# An Antibody Fv Against a Parabasalian Ubiquitin Family Protein

The target is a ubiquitin family protein from Parabasalia, and the sequence shown may be only one domain of it.

Target: MDNLDNQNTQVKEDGQEDGAGTINITITDPQGDEVLFKIKRTAKMRRLFSAYCKRMSVDPDSMRFFHQGERINDDDTPDSLVLKDGAKIDAFVRQVAGAF

Starting binder, an antibody Fv given as VH and then VL: VH: QVQLKQSDAELVKPGASVKISCKASGYTFPNNAMHWVKQKPEQGLDWIGYIRIVNGSAKYNEKFKDKVTLTADKSSSTASMHLNSLTSEDSAVYFCKRWYNNGYYWGQGTTLTVSS VL: DILMTQSHKFMSTSVGDRVSITCKASQDVSNQLAWYQQKPGRSPKVLIYSATNRHTGVPDRFTGSGSGTDFTLTISNVQSEDLTDYFCQQSFGWPETFGVGTKLELK

Predicted complex (target, then binder):
């Protein structure tokens, strides 16, 4: 009965249409929920993460994002990470232990 | 076959600066950060930071930000670590490491000895 | 910083035994944990990535288990070449941090 259509979201670049230079990226949370994004290969990952956090109604500062076990920096791009079309990114909640 | 080859051991005097390099060889996809790790004998390992060879962007462990500068040359697939104002506390083996496919691969290590 | 604790700096065992080396994180690191073997004078060699996955070419007597904060490397049927150092590493947070290591020695 679950409908996955609600998890598809596109991140648009200024002045860009779908076509050459974009890739599809899936962001998955620990519960297995997936959201699909399309993003230009030169766009900063912070734009993708901001779109994800807005969609999920979470504070961007509470999230960490990983690709194949390596943490992604906000200033990375699909190109700097050498992502392939269909790349999967794992989203996790940042935990701050012992911040007393 | 990804291989990380580091520069030779260094023996230097206190107060000097040194550059340690790490070259990726074989077929490598330059898709991940080059990390640097310090290992002192009988002590733990310390993560120094990383640099992405593709664009030179770096992230530093706060405890090393005034000691270390990371650089990269993407045409040669070489990352370098510059250590300044050397003291005996900087004597250690320094490793580069890189995530590839399903784990971190490590260079052979570069021993730095700071001695009068 | 996320503290990685290996409670035993040294462990004694015999060839053929089963030994378990533990690593505890001070906060949840999900499955972003690796186990390494390091022989004297050598660079670390990855054994386990993502907490439970054996790296290519690593013998199946090496098994990783756990998630979150409590992790275990188990070596079944210990061989003489296994009598060396083992340490864990988390890559969930910056800075990445390491356990201080456990040296496996012959009884």
């Amino acid at each position: 009965m679950d409908n996955l259509d609600n998890q598809n979201t596109q991140v648009k670049e200024d002045g860009q249409e779908d076509g050459a230079g974009t890739i599809n990226i899936t962001i998955t949370d620990p519960q297995g929920d997936e959201v699909l994004f399309k993003i230009k290969r030169t766009a900063k990952m912070r734009r993708l993460f901001s779109a994800y956090c807005k969609r999920m109604s979470v504070d961007p500062d509470s999230m960490r994002f990983f690709h194949q076990g390596e943490r992604i920096n906000d200033d990375d791009t699909p190109d700097s990470l050498v992502l392939k079309d269909g790349a999967k990114i794992d989203a996790f909640v940042r935990q701050v232990a012992g911040a007393f | 076959q990804v291989q990380l080859k580091q520069s030779d051991a260094e023996l230097v005097k206190p107060g000097a600066s040194v550059k340690i390099s790490c070259k990726a060889s074989g077929y490598t996809f330059p898709n991940n950060a080059m990390h640097w790790v310090k290992q002192k004998p009988e002590q733990g390992l310390d993560w120094i930071g990383y640099i992405r060879i593709v664009n030179g962007s770096a992230k530093y462990n706060e405890k090393f930000k005034d000691k270390v500068t990371l650089t990269a040359d993407k045409s040669s697939s070489t990352a370098s670590m510059h250590l300044n104002s050397l003291t005996s506390e900087d004597s250690a083996v320094y490793f580069c490491k890189r995530w590839y496919n399903n784990g971190y691969y490590w260079g052979q290590g570069t021993t730095l000895t700071v001695s009068s | 910083d996320i503290l990685m604790t290996q409670s035993h700096k040294f462990m004694s065992t015999s060839v053929g035994d089963r030994v378990s080396i533990t690593c505890k994180a001070s906060q949840d690191v999900s499955n972003q944990l690796a186990w390494y073997q390091q022989k004297p004078g050598r660079s670390p060699k990855v054994l386990i990535y993502s907490a439970t996955n054996r790296h290519t070419g690593v013998p199946d007597r090496f098994t990783g288990s756990g998630s979150g904060t409590d992790f275990t490397l188990t070596i079944s049927n210990v061989q003489s070449e296994d009598l060396t150092d083992y340490f864990c590493q988390q890559s969930f947070g910056w800075p990445e941090t390491f356990g201080v290591g456990t040296k496996l020695e012959l009884k």

Every verdict on binding below is read from computed structures, and nothing here was measured at the bench. Residues are numbered sequentially along each chain.

## CDR-H3, CDR-H1 and CDR-L3 around E70 and R71

Round 1 makes two edits to the starting design, which serves as the incumbent: W to H at position 99 of VH, in CDR-H3, and W to L at position 94 of VL, in CDR-L3. Applied to this binder, the pair is predicted to be detrimental to binding the target, so the incumbent stays. In the incumbent, VH W99 hydrogen-bonds to the backbone of target Q68 and rests against Q68 and G69, while VL W94 covers target R71, I72 and N73. Neither new side chain is placed reliably by the model. Plausibly, some of the cost is the broad aromatic surface given up at VL 94, but the edits came together and the loss cannot be divided between them.

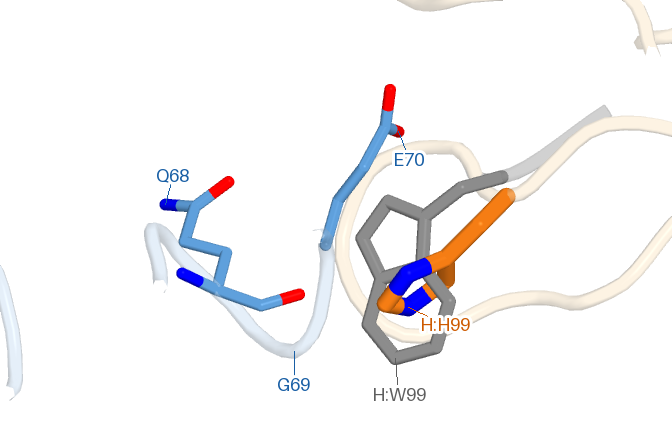
Close-up of W to H at VH position 99, with the old side chain in gray, the new one in orange and target residues Q68, G69 and E70 in blue. Throughout, dashed lines are the polar contacts of just the one model drawn; the description keeps to bonds found in a majority of the models.

Round 2 makes one edit, H to F at position 35 of VH, in CDR-H1. The variant is predicted to be a weaker binder than the incumbent, which is kept. VH H35 hydrogen-bonds to target E70, an acidic residue. Phenylalanine is also aromatic, but its side chain has no polar group, so it cannot replace that bond, and this is the likely reason for the drop. Where F35 itself settles is uncertain.

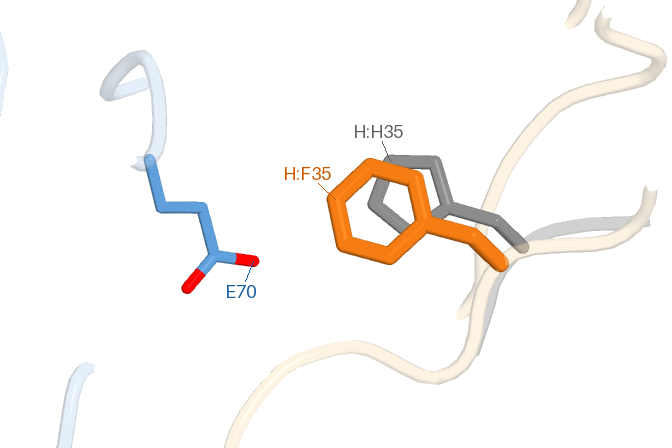
Close-up of H to F at VH position 35, with target residue E70.

Round 3 returns to position 94 of VL, this time with W to E alone. After this edit, the predicted affinity for the target is lower, and the incumbent stands. Glutamate might look attractive on paper, since target R71 is positively charged. Yet W94 meets R71, I72 and N73 with a wide aromatic surface, and glutamate is smaller and not aromatic. Losing that cover probably matters more than any gain in charge, though the model does not settle on a position for E94.

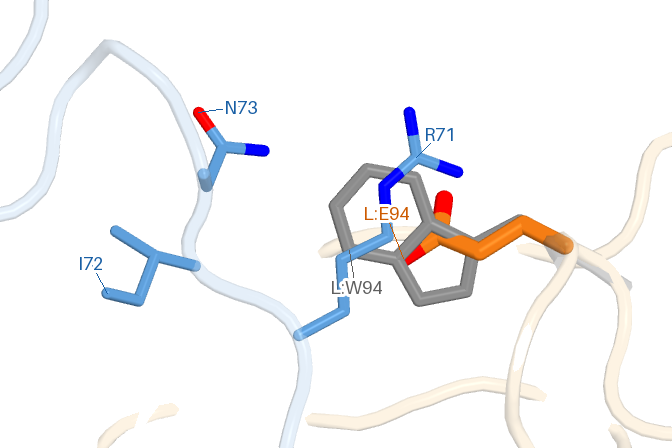
Close-up of W to E at VL position 94, with the variant laid onto the incumbent's pose and target residues R71, I72 and N73 drawn.

## The edges of CDR-H3 and CDR-H1

Round 4 makes the edit N to R at position 101 of VH, in CDR-H3. In the prediction, this variant engages the target less strongly than the incumbent does, and it is not carried forward. VH N101 only grazes target Q68, so there is little contact to lose, and the placement of the longer, positively charged arginine is unclear. The contacts do not explain the result.

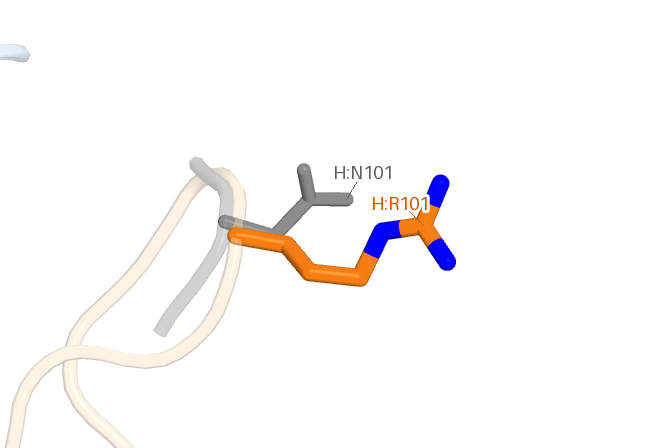
Close-up of N to R at VH position 101, with the variant laid onto the incumbent's pose and no target residue close enough to be drawn.

Round 5 makes two edits in CDR-H1 of VH: F to Y at position 29 and N to H at position 32. The double variant shows poorer predicted binding, and the incumbent remains. Both original residues sit at the margin of the interface, F29 lightly meeting target V82 and N32 lightly meeting target E70. The model is unsure of both replacements. With such slight contacts at the outset, the interface offers no clear reason for the drop, and nothing separates one edit from the other.

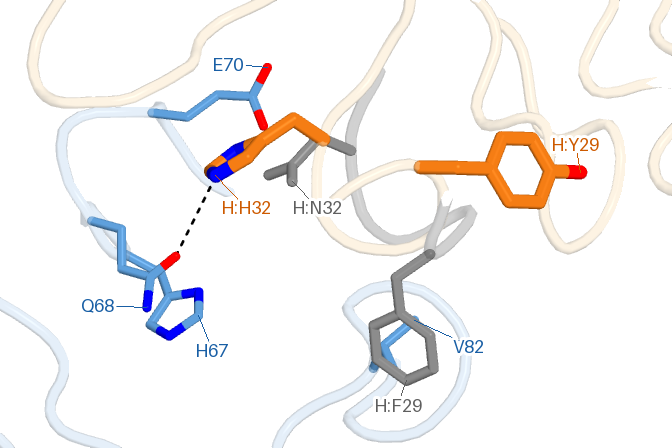
Close-up of F to Y at position 29 and N to H at position 32 of VH, with target residues H67, Q68, E70 and V82.

## The light chain over F66, F92 and R94

Round 6 makes the edit F to W at position 92 of VL, in CDR-L3. The interface with the target after this edit is predicted to be plausibly more stable, and the variant becomes the new incumbent. VL F92 lies against target F66 and F92, and its backbone hydrogen-bonds to target R64. VL W92 keeps all of that, adds a backbone hydrogen bond to R71, and extends its packing to R64, V93 and R94. A larger aromatic side chain probably suits this mostly nonpolar patch with arginines at its edge. Elsewhere, VH V54 gains contact with target S80 and V82, and the side chain of VL D28 bonds to the backbone of Q95, while VL S30 loses its packing against target F92.

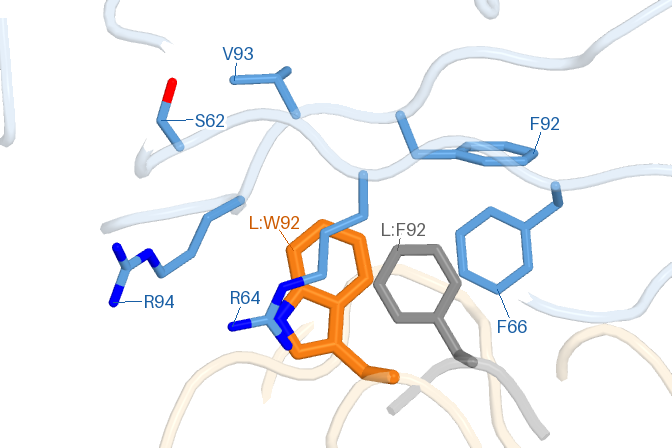
Close-up of F to W at VL position 92, with target residues S62, R64, F66, F92, V93 and R94.

Round 7 makes the edit S to V at position 30 of VL, in CDR-L1. Applied to this binder, it is predicted to be beneficial for binding the target, and the variant is carried forward. In the incumbent, S30 has only light contact with target F92 and V93. V30 sits firmly against F92 and R94, and the backbone of neighboring D28 gains a hydrogen bond to R94. The likely reason is that valine, being nonpolar, is a better partner for the phenylalanine than a small polar serine.

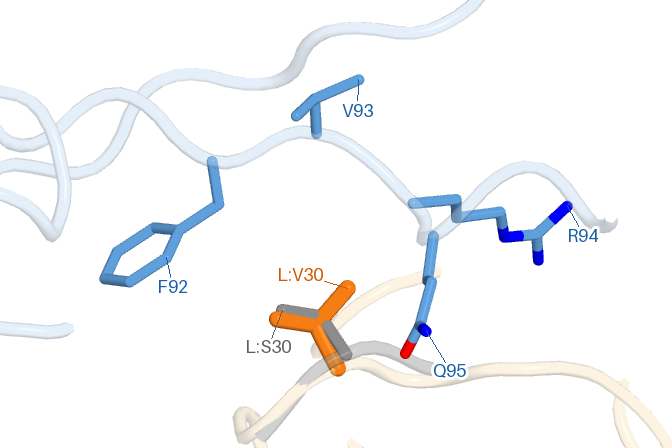
Close-up of S to V at VL position 30, with target residues F92, V93, R94 and Q95.

## Both chains together

Round 8 makes four edits: A to T at position 33 and Y to L at position 50 of VH, with N to W at position 31 and Q to R at position 32 of VL. The combined variant is predicted to be a far weaker binder than the incumbent, which stays. On the light chain the contacts look richer: W31 now packs against target F92, and R32 stays on F66 while its side chain bonds to the backbone of G69. On the heavy chain, T33 merely grazes E70, as A33 did, but L50 loses the hydrogen bond from Y50 to target N73, and R52 loses its packing on D76 and S80. VL D28 also loses its backbone bond to R94. The losses plausibly outweigh the gains, but no single edit can be blamed.

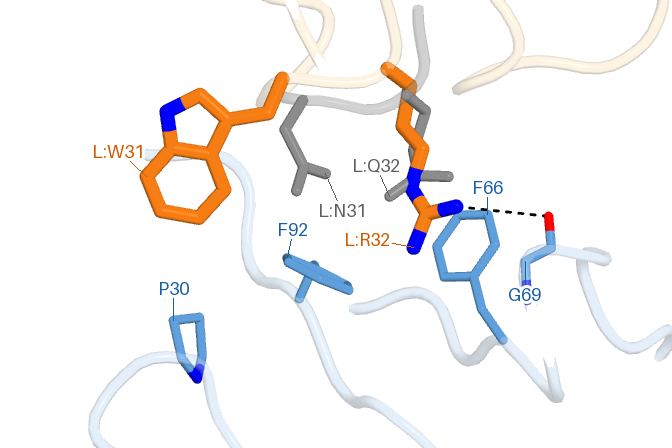
Close-up of N to W at position 31 and Q to R at position 32 of VL, with target residues P30, F66, G69 and F92.

Round 9 makes two edits in VH: N to D at position 31, in CDR-H1, and W to L at position 99, in CDR-H3. After these edits, the predicted affinity for the target is higher, and the pair is carried forward. The contacts alone would not suggest it. N31 packs against target V82, whereas D31 only skims L81 and V82. W99 bonds to the backbone of Q68 and covers Q68, G69 and E70, whereas L99 keeps only the packing on G69 and E70. The gain therefore goes unexplained, and it belongs to the pair.

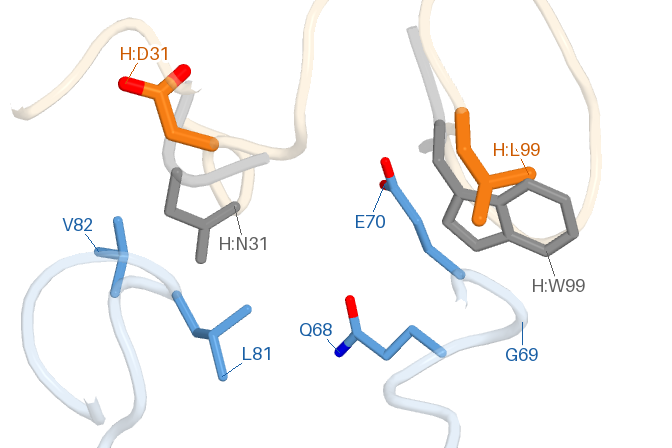
Close-up of N to D at position 31 and W to L at position 99 of VH, with target residues Q68, G69, E70, L81 and V82.

## The CDR-L3 turn and the CDR-H2 arginine

Round 10 makes the edit G to P at position 93 of VL, in CDR-L3. In the prediction, this variant engages the target far less strongly than the incumbent does, and it is set aside. G93 itself has only a passing contact with target R71, but it sits between W92 and W94, which both carry substantial contacts. Glycine is flexible and proline is rigid, so the edit may disturb those neighbors, although the model leaves the position of P93 in doubt.

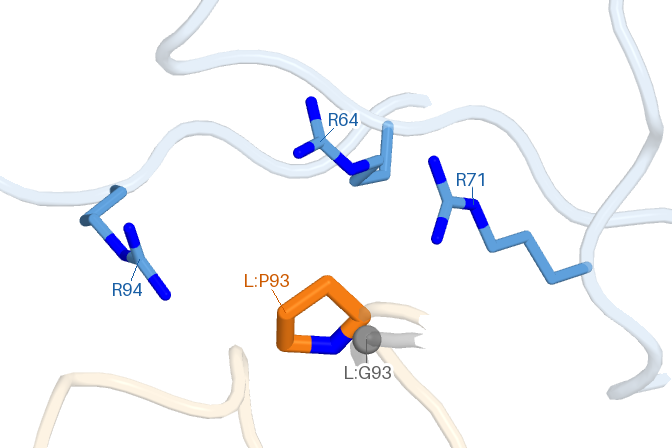
Close-up of G to P at VL position 93, with the variant laid onto the incumbent's pose and target residues R64, R71 and R94 drawn.

Round 11 makes four edits: R to N at position 52, L to P at position 99 and N to R at position 102 of VH, and D to T at position 28 of VL. The variant shows much poorer predicted binding, and the incumbent stays. VH R52, in CDR-H2, forms a salt bridge with target D76 and packs against D76, S80 and L81. L99 covers G69 and E70, N102 skims Q68 and G69, and VL D28 holds R94 and Q95. None of the four replacements is confidently placed. Asparagine carries no charge to pair with D76, a likely part of the cost, but the four effects cannot be separated.

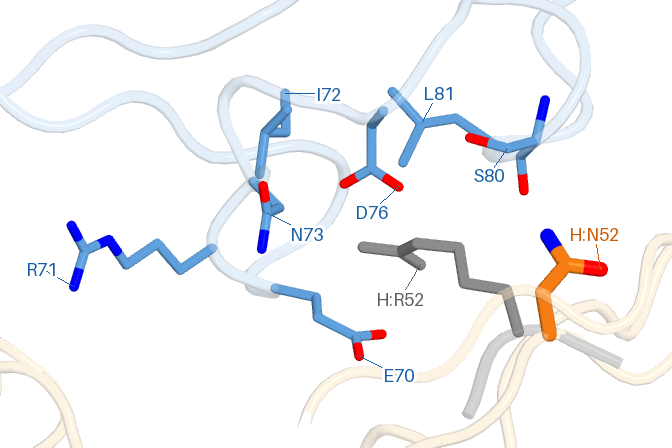
Close-up of R to N at VH position 52, with the variant laid onto the incumbent's pose and target residues E70, R71, I72, N73, D76, S80 and L81 drawn.

Round 12 makes the edit R to Y at position 52 of VH, on its own. The interface with the target after this edit is predicted to be plausibly far less stable, and the incumbent is kept. The same salt bridge to target D76 and the same packing on D76, S80 and L81 are at stake. Tyrosine is large and can hydrogen-bond, but it is not positively charged, which probably explains the large drop. The model offers no dependable position for Y52.

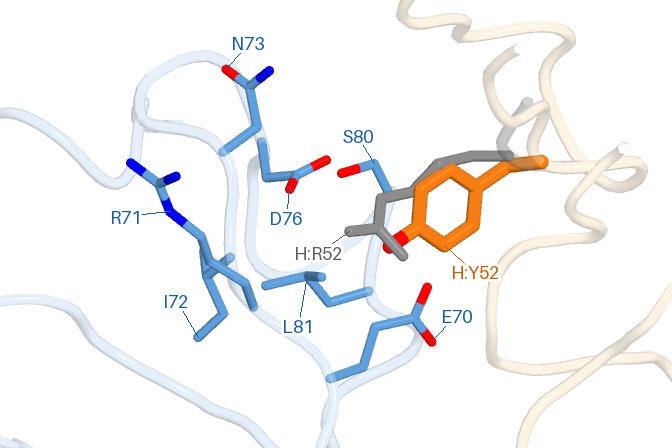
Close-up of R to Y at VH position 52, with the variant laid onto the incumbent's pose and target residues E70, R71, I72, N73, D76, S80 and L81 drawn.

## CDR-L1 and the tip of CDR-H3

Round 13 makes the edit Q to N at position 32 of VL, in CDR-L1. Applied to this binder, it is predicted to be detrimental to binding the target, and the incumbent remains. N32 still packs against target F66, as Q32 does, but nearby V30 loses its packing on target F92. Asparagine has the same polar group on a shorter side chain, so it perhaps supports this region less well.

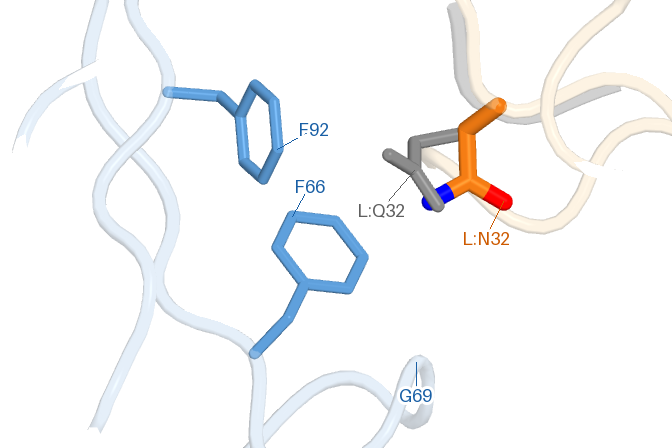
Close-up of Q to N at VL position 32, with target residues F66, G69 and F92.

Round 14 makes four edits: N to Y at position 32, N to Y at position 102 and G to V at position 103 of VH, and N to I at position 31 of VL. The combined variant is predicted to be a stronger binder than the incumbent and takes its place. The clearest change is at VH 102. N102 only skims target Q68 and G69, whereas Y102 packs against both, pairs backbone to backbone with Q68 and hydrogen-bonds to D90. The larger tyrosine, aromatic yet able to hydrogen-bond, plausibly helps. VH Y32 has only light contact with Q68, V103 has no lasting contact, and VL I31 packs on target F92 much as N31 did. VH Y50 loses its bond to N73. The gain belongs to the set.

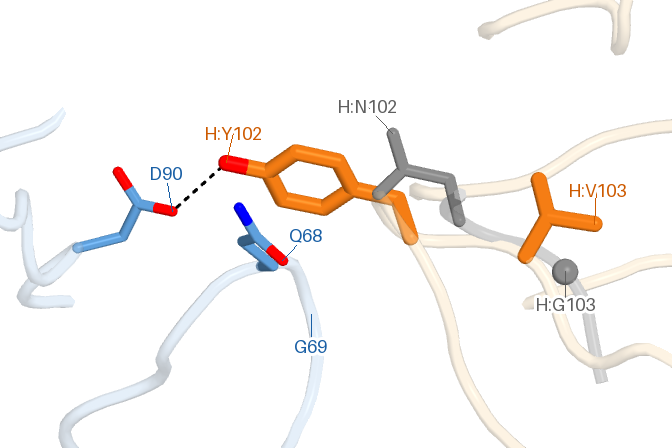
Close-up of N to Y at position 102 and G to V at position 103 of VH, with target residues Q68, G69 and D90.

Round 15 makes the edit L to Y at position 99 of VH. After this edit, the predicted affinity for the target is about the same, and the incumbent stays. Y99 keeps the packing on target G69 and E70 and adds a hydrogen bond from its side chain to the backbone of G69. That extra bond brings no visible advantage, and the contacts do not say why.

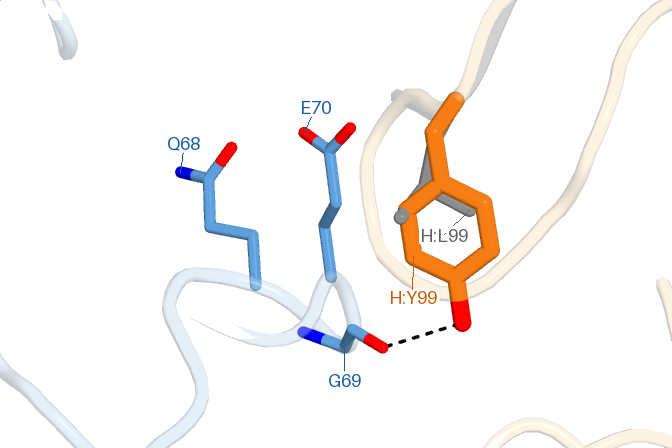
Close-up of L to Y at VH position 99, with target residues Q68, G69 and E70.

Round 16 makes the edit Y to R at position 102 of VH. In the prediction, this variant engages the target about as strongly as the incumbent does, so the incumbent is retained. R102 keeps the backbone pairing with Q68 and the packing on Q68 and G69, and it exchanges the hydrogen bond to D90 for a salt bridge. The two side chains probably offer comparable partners for the acidic D90.

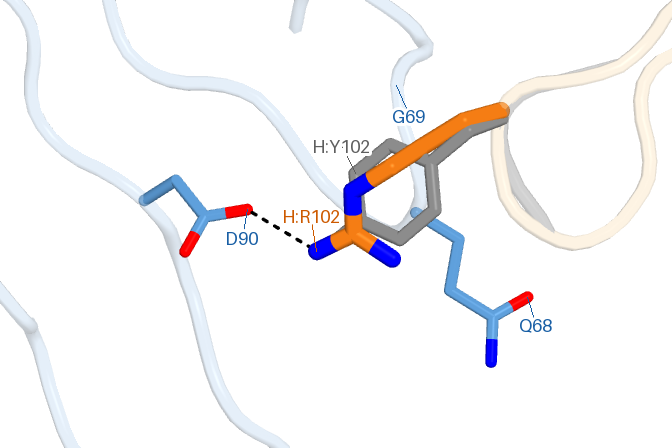
Close-up of Y to R at VH position 102, with target residues Q68, G69 and D90.

## The design that stands at the end

The overall best is the design from round 14, predicted to be a far stronger binder than the starting one. It carries D31, Y32, L99, Y102 and V103 in VH, and V30, I31 and W92 in VL.

Final binder, VH and then VL: VH: QVQLKQSDAELVKPGASVKISCKASGYTFPDYAMHWVKQKPEQGLDWIGYIRIVNGSAKYNEKFKDKVTLTADKSSSTASMHLNSLTSEDSAVYFCKRLYNYVYYWGQGTTLTVSS VL: DILMTQSHKFMSTSVGDRVSITCKASQDVVIQLAWYQQKPGRSPKVLIYSATNRHTGVPDRFTGSGSGTDFTLTISNVQSEDLTDYFCQQSWGWPETFGVGTKLELK

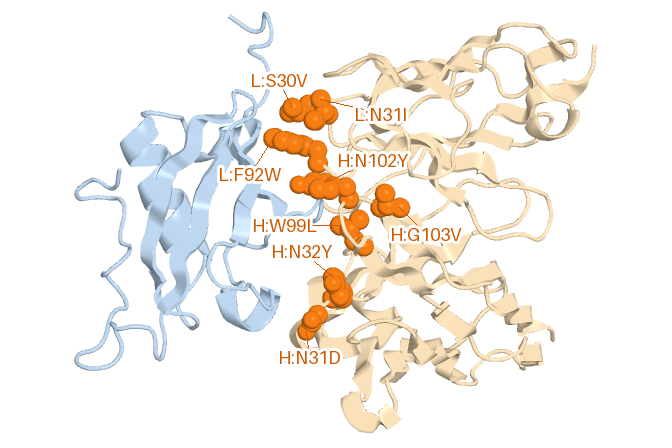
The whole final complex, with the target in pale blue, the binder in pale orange and the side chains that differ from the start as orange spheres.

## What this target wants from a binder

On the light chain, the predictions favor nonpolar and aromatic side chains against target F66, F92 and R94. Tryptophan at 92 and valine at 30 each improve the prediction on their own. Tryptophan is also favored at 94, over R71, I72 and N73: glutamate alone does worse there, and leucine does worse alongside another edit. Glutamine is preferred to asparagine at 32, and glycine at 93 is best left alone, with proline especially unwelcome.

On the heavy chain, the predictions favor a positive charge at 52 to meet target D76. Tyrosine alone brings a large loss, and asparagine appears in a combination that also fares far worse. Histidine at 35, bonded to E70, is preferred to phenylalanine, and asparagine at 101 to arginine.

CDR-H3 allows more choice. At 102, tyrosine and arginine are predicted to be about equal in the final design, both reaching D90, though arginine also appears in the much weaker combination of round 11. At 99, leucine and tyrosine are about equal. Leucine's advantage over tryptophan is less certain, because it arrived together with D31.

Some lessons stay tentative. The edits at VH 31, 32 and 103 and at VL 31 were never tested alone in the forms that were kept. Contacts are also an imperfect guide: round 9 improves the prediction with fewer of them at the edited positions, and round 15 adds a hydrogen bond without any gain. The predictions favor protecting the R52 charge and the light chain's aromatic cover first, and changing the residues around them a few at a time.